# Designing a minibinder against a Gracilibacillus universal stress protein

An exposed β-strand beside a helix poses two chemical problems at once. The strand's backbone needs hydrogen-bond partners, while the surrounding side chains mix greasy, aromatic and charged groups. Here that surface belongs to a universal stress protein from Gracilibacillus, possibly just one domain of it, and the binder is a 72-residue miniprotein.

Target: MRYQNILLAVDGSDHALRATAHAIKFVKNVREYNLDVVIVIKTHLNENNSFNMATTVEEKLKLTKRKLKKAGVHFRTV

Starting design: GRLRYRKPDGTTVTVRPARVLFPVLMAKSPRGPVTVILYEEDRRGNARPVRAVRFDSRAEALRFARAIIRAR

Predicted complex (target, then binder):
């Protein structure tokens, strides 16, 4: 009997998007899983990097949820 | 960067959070020990397990996994 929890981070990066694609592949190969989508907002970013970060995270979260739903993957946002 | 994480048993695990695709918590039973497996992308674009870290409880394992995610 196995219990598997995958913690998938959404932080606005392209790395996080690639991680979403990998997570979809992973859960398709296991019978029992829980997928937790964790939103990461870094409020300590310097001013040169901060001006579009919140908008980018919202867009990436929306895209991540769409990809998961389209793949038939159950998840919760934590 | 690197995250130096001190386990409850006093040992230290060093990881590179930016390289981690996602942690996976694995257990054989709901009350037993939990292993956190860290996945990274290899040169061919495949997700590979690169680290396995054992904890005595789920709460300890979750704390570690969340620390990695937040340090990314």
């Amino acid at each position: 009997m196995r219990y598997q929890n995958i913690l998938l981070a959404v932080d606005g990066s392209d790395h996080a998007l690639r991680a979403t694609a990998h997570a979809i592949k992973f859960v398709k190969n296991v019978r029992e899983y829980n997928l937790d989508v964790v939103i990461v907002i870094k409020t300590h970013l310097n001013e040169n990097n901060s001006f579009n970060m919140a908008t980018t995270v919202e867009e990436k979260l929306k895209l991540t949820k769409r990809k998961l739903k389209k793949a038939g993957v159950h998840f919760r946002t934590v | 960067g690197r995250l130096r994480y001190r386990k409850p048993d006093g040992t230290t695990v060093t990881v590179r959070p930016a390289r981690v695709l996602f942690p996976v918590l694995m257990a054989k039973s709901p009350r037993g020990p939990v292993t956190v497996i860290l996945y990274e992308e290899d040169r061919r674009g495949n997700a590979r397990p690169v680290r396995a870290v054992r904890f005595d409880s789920r709460a300890e394992a979750l704390r570690f996994a969340r620390a990695i995610i937040r340090a990314r």

All structures and effects here are computed, and none has been confirmed by experiment.

The binder starts with its third strand paired to the target's backbone around N5 and L7, and with side chains reaching the target helix that carries H15, H22 and F26. Each step edits the template, meaning the best design so far. Edits always name binder residues.

## 1. E41D/A47F

Binder E41 forms a salt bridge with target R18 and a hydrogen bond with target H22, against which binder A47 also rests. Which way does predicted binding move?

Sharply downward. D41 keeps the salt bridge but loses the hydrogen bond, probably because it is a carbon shorter. F47 only grazes H22, so its bulk adds little. Either edit could be responsible.

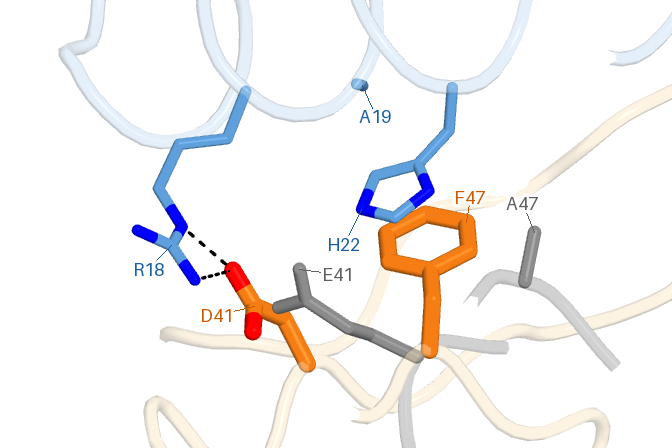
E41D/A47F near target R18, A19 and H22, with old side chains in gray, new ones in orange and target residues in blue. The close-ups each come from a single predicted structure, whose polar contacts are dashed; the text follows the consensus of the predictions, so the two can differ.

## 2. L21I/R58Y

Binder L21 lies against target H15, A19 and H22, and binder R58 hydrogen-bonds to target N5. What does this pair of edits do to predicted affinity?

It lowers it. Y58 keeps a hydrogen bond to N5 and leans against it, while binder V24 gains target Q4. But I21 reaches only H22. Isoleucine branches closer to the backbone than leucine, which may keep it from spanning the helix face.

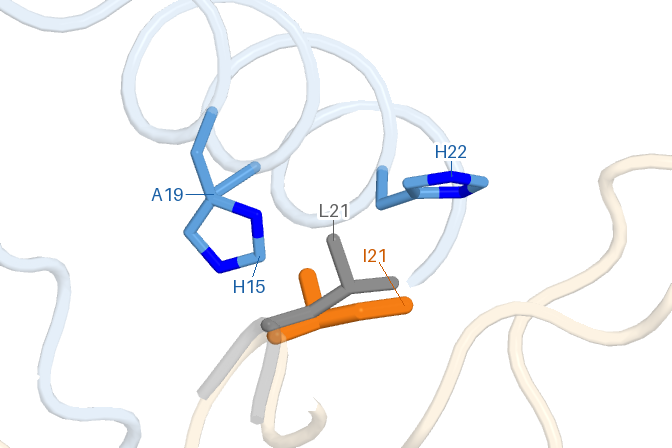
L21I beside target H15, A19 and H22.

## 3. F22Y/A47G

Binder F22 nestles among target I6, H22, A23 and F26, and binder A47 touches target H22. Is predicted affinity enhanced over the template?

No, it is diminished. Y22 loses F26, and G47 trades its methyl contact for a backbone hydrogen bond to H22. A hydroxyl may be awkward in this largely nonpolar pocket, though the missing methyl could also matter.

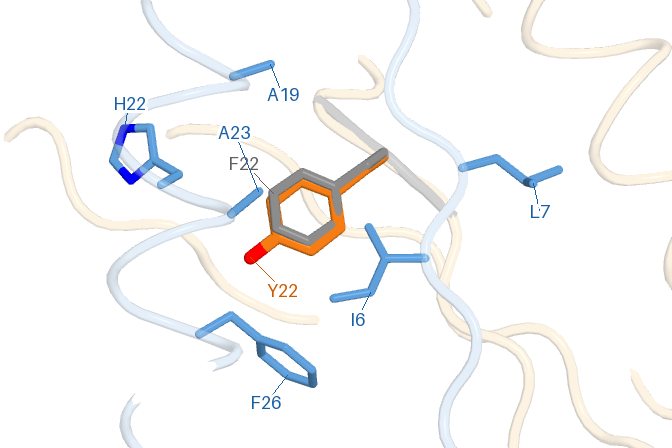
F22Y among target I6, H22, A23 and F26.

## 4. A47S/A65E

Binder A47 rests on target H22, and binder A65 just brushes target L7. Is the variant predicted to bind more tightly or more loosely?

Much more loosely, and no reliable bound arrangement emerges. Without contacts to read, one guess is that a charged glutamate is costly beside the greasy L7. The serine may contribute too.

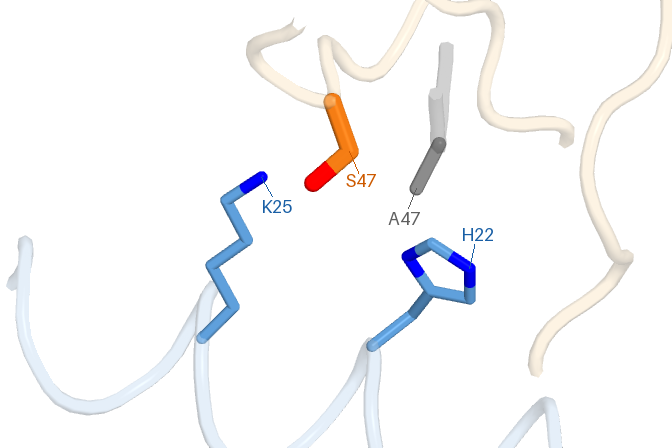
A47S near target H22 and K25.

## 5. F22H/G45A

Binder F22 fills the pocket at target I6, H22, A23 and F26, while binder G45 lightly touches target H22. In which direction does modelled binding change?

It deteriorates greatly. The new histidine sits elsewhere, hydrogen-bonding to target D11 and touching A16. Binder A45 finds no lasting contact, and binder R72 loses its backbone hydrogen bond to target K42. A more polar ring probably anchors the strand poorly in the original pocket.

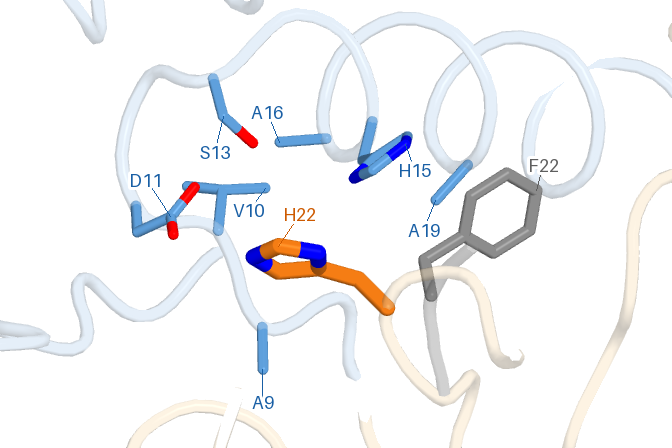
F22H near target D11 and A16, with the old binder laid onto the new pose.

## 6. L21M/L25R

Binder L21 covers target H15, A19 and H22, and binder L25 pairs its backbone with target N5. What happens to expected affinity?

It falls steeply. M21 holds only H22. R25 gives up the backbone pairing, instead hydrogen-bonding to target Q4 and touching F26. Binder F22 leaves target I6, H22 and A23 for A9, suggesting that the whole strand has slipped out of alignment.

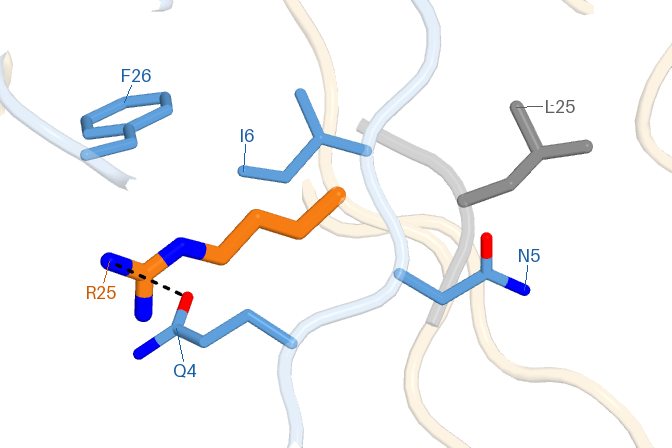
L25R near target Q4, N5 and F26, with the old binder laid onto the new pose.

## 7. A27N/K28W

Binder A27 shares a backbone hydrogen bond with target Y3, and binder K28 skims target M1 and Y3. Does the variant show higher predicted affinity?

No, it is comparable, and the template stays. N27 keeps the backbone bond and also rests against Y3, while W28 meets target R2. Added contact near the target's terminus may be too exposed to be worth much.

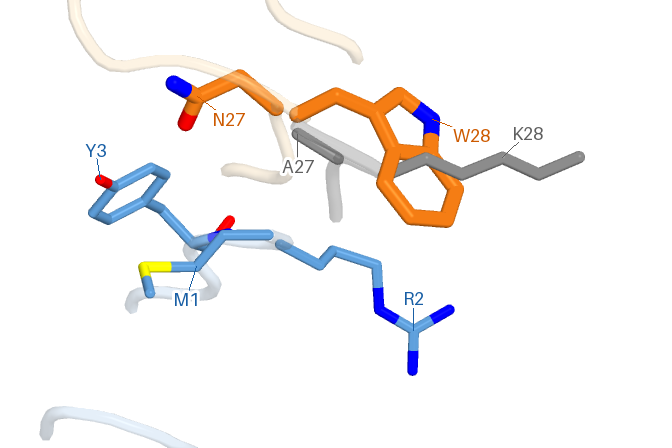
A27N/K28W beside target M1, R2 and Y3.

## 8. P23V/K28E

Binder P23 touches target L7 and pairs with its backbone. Binder K28 makes glancing contact with target M1 and Y3. Is modelled binding tighter or looser?

Tighter, and this variant becomes the template. V23 keeps the backbone pairing, though not the packing, and E28 lies against target R2. Binder F22, M26 and R72 gain target L8, R2 and A9 respectively, while binder V24 loses target I6.

Valine favors strands and has the backbone NH that proline lacks, so it may pair more comfortably. Reversing the charge beside R2 could also help, although no salt bridge appears.

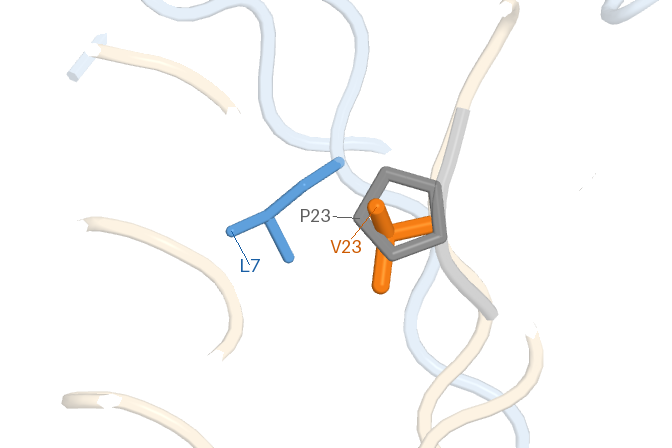
P23V beside target L7.

## 9. V24I/E28W

Binder V24 now touches target F26, and binder E28 touches target R2. Which way does predicted binding go?

Far downward. I24 reaches target I6 as well as F26, W28 turns to target M1, and binder R58 comes near the like-charged target R76. That repulsion might contribute, but the contacts do not fully explain the drop. Tryptophan at this position carried no evident cost in step 7, which casts some suspicion on the isoleucine.

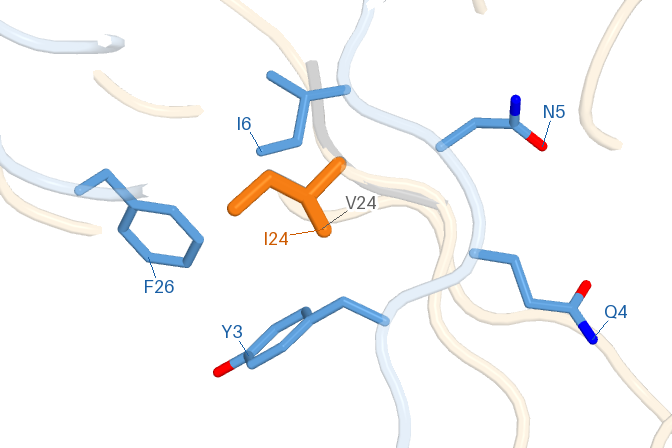
V24I near target I6 and F26.

## 10. V24P/E28P

Binder V24 sits against target F26, and binder E28 against target R2. What do two prolines do to computed affinity?

They raise it, and both enter the template. P24 touches target Y3 as well as F26, while P28 hardly meets R2. Binder L25 gains packing against target N5, and binder F22 loses target L8.

Proline's compact ring may fit between the two aromatics while stiffening the backbone, although the edits cannot be credited separately. A negative charge at binder position 28 appears dispensable.

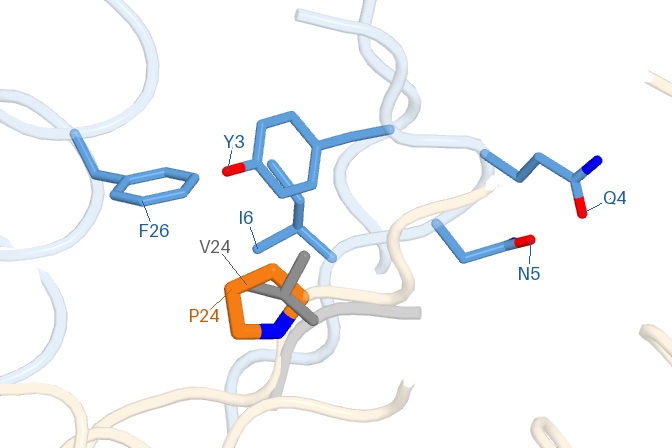
V24P near target Y3 and F26.

## 11. A65V/R66A

Binder A65 and R66, both helical, each graze target L7. Is affinity predicted to improve on the template?

No, it is greatly diminished. V65 presses against L7, and A66 has no stable contact. Binder I69 trades target L7 for V40, binder R72 loses target A9 and H15, and binder R58 again approaches target R76. The larger valine may lever the binder's helix out of place, though removing the arginine could also matter.

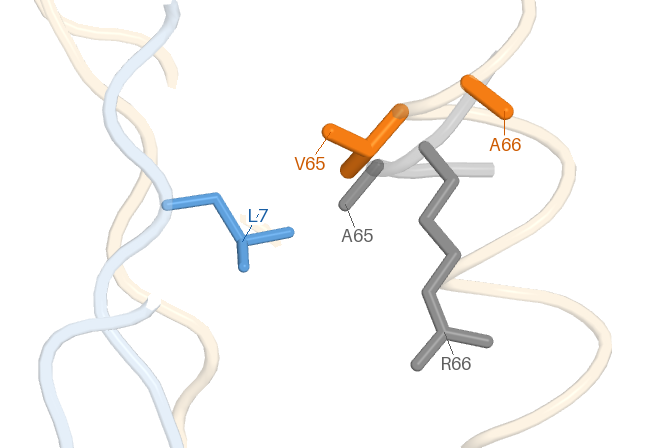
A65V/R66A beside target L7.

## 12. V20A/L21P

Binder V20 brushes target H15, and binder L21 spans target H15, A19 and H22. Should this variant bind more tightly or more loosely in the model?

Far more loosely, with no trustworthy placement on the target. Proline lacks leucine's reach and may distort the start of the binder's strand. This fits the earlier losses at position 21, all of which involve a second edit.

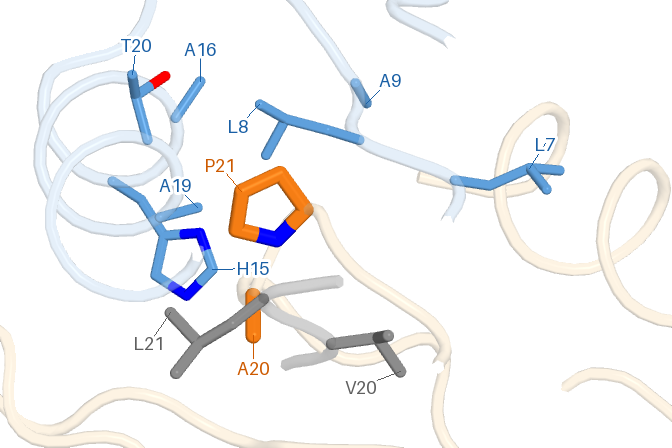
V20A/L21P laid onto the earlier design's pose, near target H15, A16 and A19.

## 13. F22M/A27T

In the current template, binder F22 contacts target H22, A23 and F26. Binder A27 pairs its backbone with target R2 and touches Q4. Where does predicted binding head?

Steeply down. M22 keeps the same neighbors, and T27 keeps its contacts while adding a hydrogen bond to Q4. Binder M26 and A65 also gain target M1 and L7 respectively. These contacts do not explain the loss, though flexible methionine may fill the pocket less well than a flat ring.

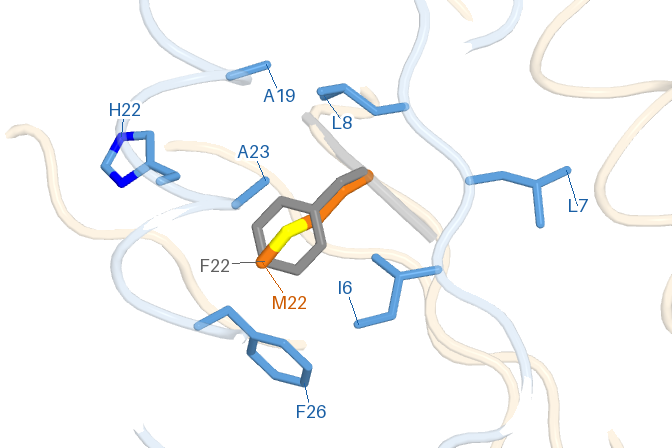
F22M among target H22, A23 and F26.

## 14. A47N/I69P

Binder A47 touches target H22, and binder I69 covers target L7, A9 and V38. What is the expected effect on affinity?

A large decrease, with no dependable complex predicted. Proline probably disrupts the binder's helix while shrinking a hydrophobic contact. Asparagine may also be a poor fit beside H22.

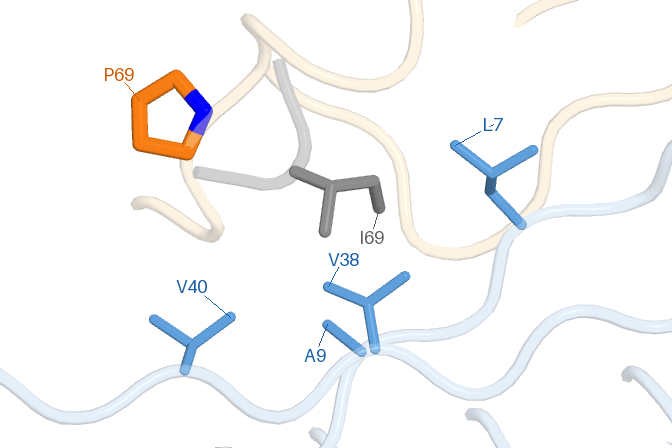
I69P laid onto the earlier design's pose, near target L7, A9 and V38.

## 15. E41Q/A65V

Binder E41 links target R18 and H22, while binder A65 lies just within reach of target L7. Is computed affinity enhanced?

No, it is much reduced, and the binder's position becomes uncertain. Glutamine has glutamate's length but no charge for a salt bridge, a plausible cost. However, A65V also appears in the large loss of step 11, so the blame is unresolved.

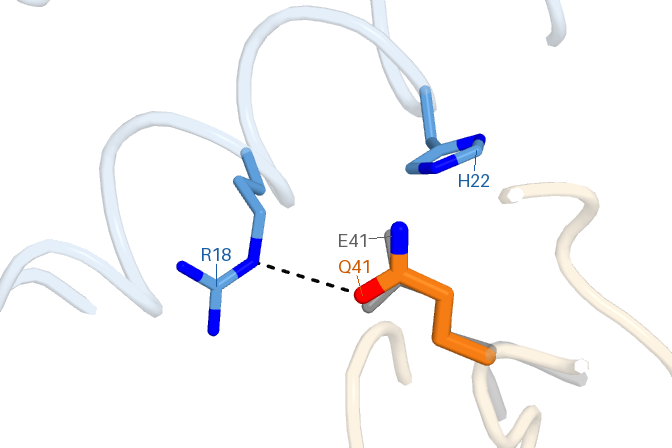
E41Q beside target R18 and H22.

## 16. M26F/E41M

Binder M26 rests against target Y3, and binder E41 bonds to target R18 and H22. Is predicted binding tighter or looser than the template's?

Much looser, again without a convincing bound structure. Methionine at position 41 can neither form the salt bridge nor readily replace the hydrogen bond. The rigid phenylalanine may also crowd the end of the paired strands.

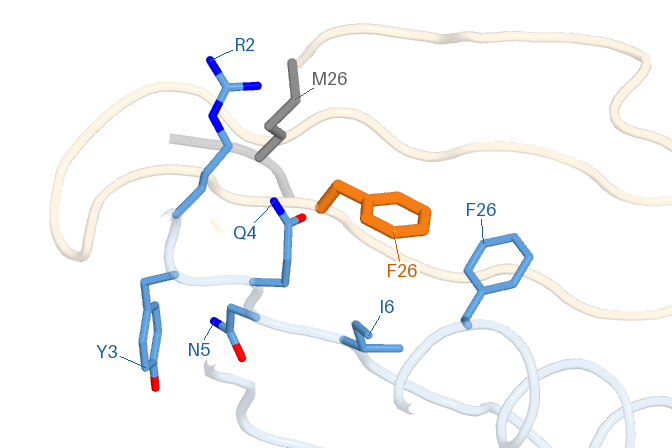
M26F near target R2, Y3 and Q4.

## What the predictions favor

The best design is the template from step 10, which differs from the start by P23V/V24P/K28P. It has a confidently modelled interface and is predicted to bind far better than the starting design.

Final design: GRLRYRKPDGTTVTVRPARVLFVPLMAPSPRGPVTVILYEEDRRGNARPVRAVRFDSRAEALRFARAIIRAR

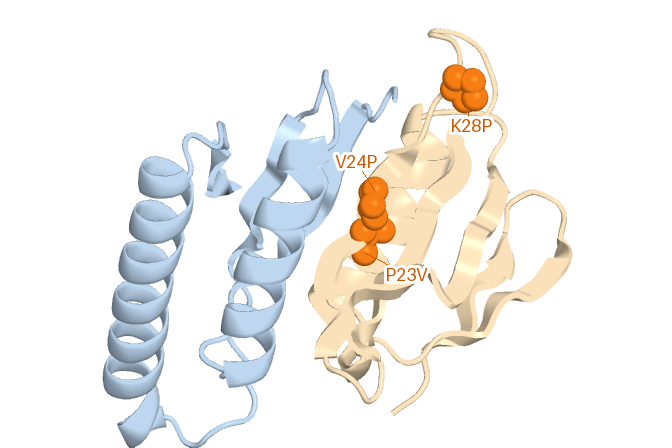
The whole final complex, with the target in pale blue, the binder in pale orange and side chains that differ from the start as orange spheres.

Because every edit comes paired with another, the preferences at single positions are inferences.

The predictions favor a binder strand whose backbone, at V23, L25 and A27, pairs with the target from L7 back to R2. A strand-forming valine suits binder position 23, and a compact proline suits position 24, next to target Y3 and F26. Binder position 28 accepts proline and seems to need little contact.

The target's helix favors leucine at binder position 21, spanning H15, A19 and H22, and phenylalanine at position 22, against H22, A23 and F26. Binder position 41 appears to need both the length and the charge of glutamate to engage target R18 and H22, with a small alanine nearby at position 47.

On the binder's helix, the favored arrangement keeps alanine at position 65 and hydrophobic I69 over target L7, A9 and V38. Binder R58 hydrogen-bonds to target Q4 and N5, and binder R72 engages target D11, H15 and K42.

The predictions discourage polar or flexible replacements for binder F22, charge at binder positions 25 and 65, extra bulk at 24, 47 and 65, and proline at 21 or 69. New contacts count for little here when they come at the expense of strand alignment or the existing anchors.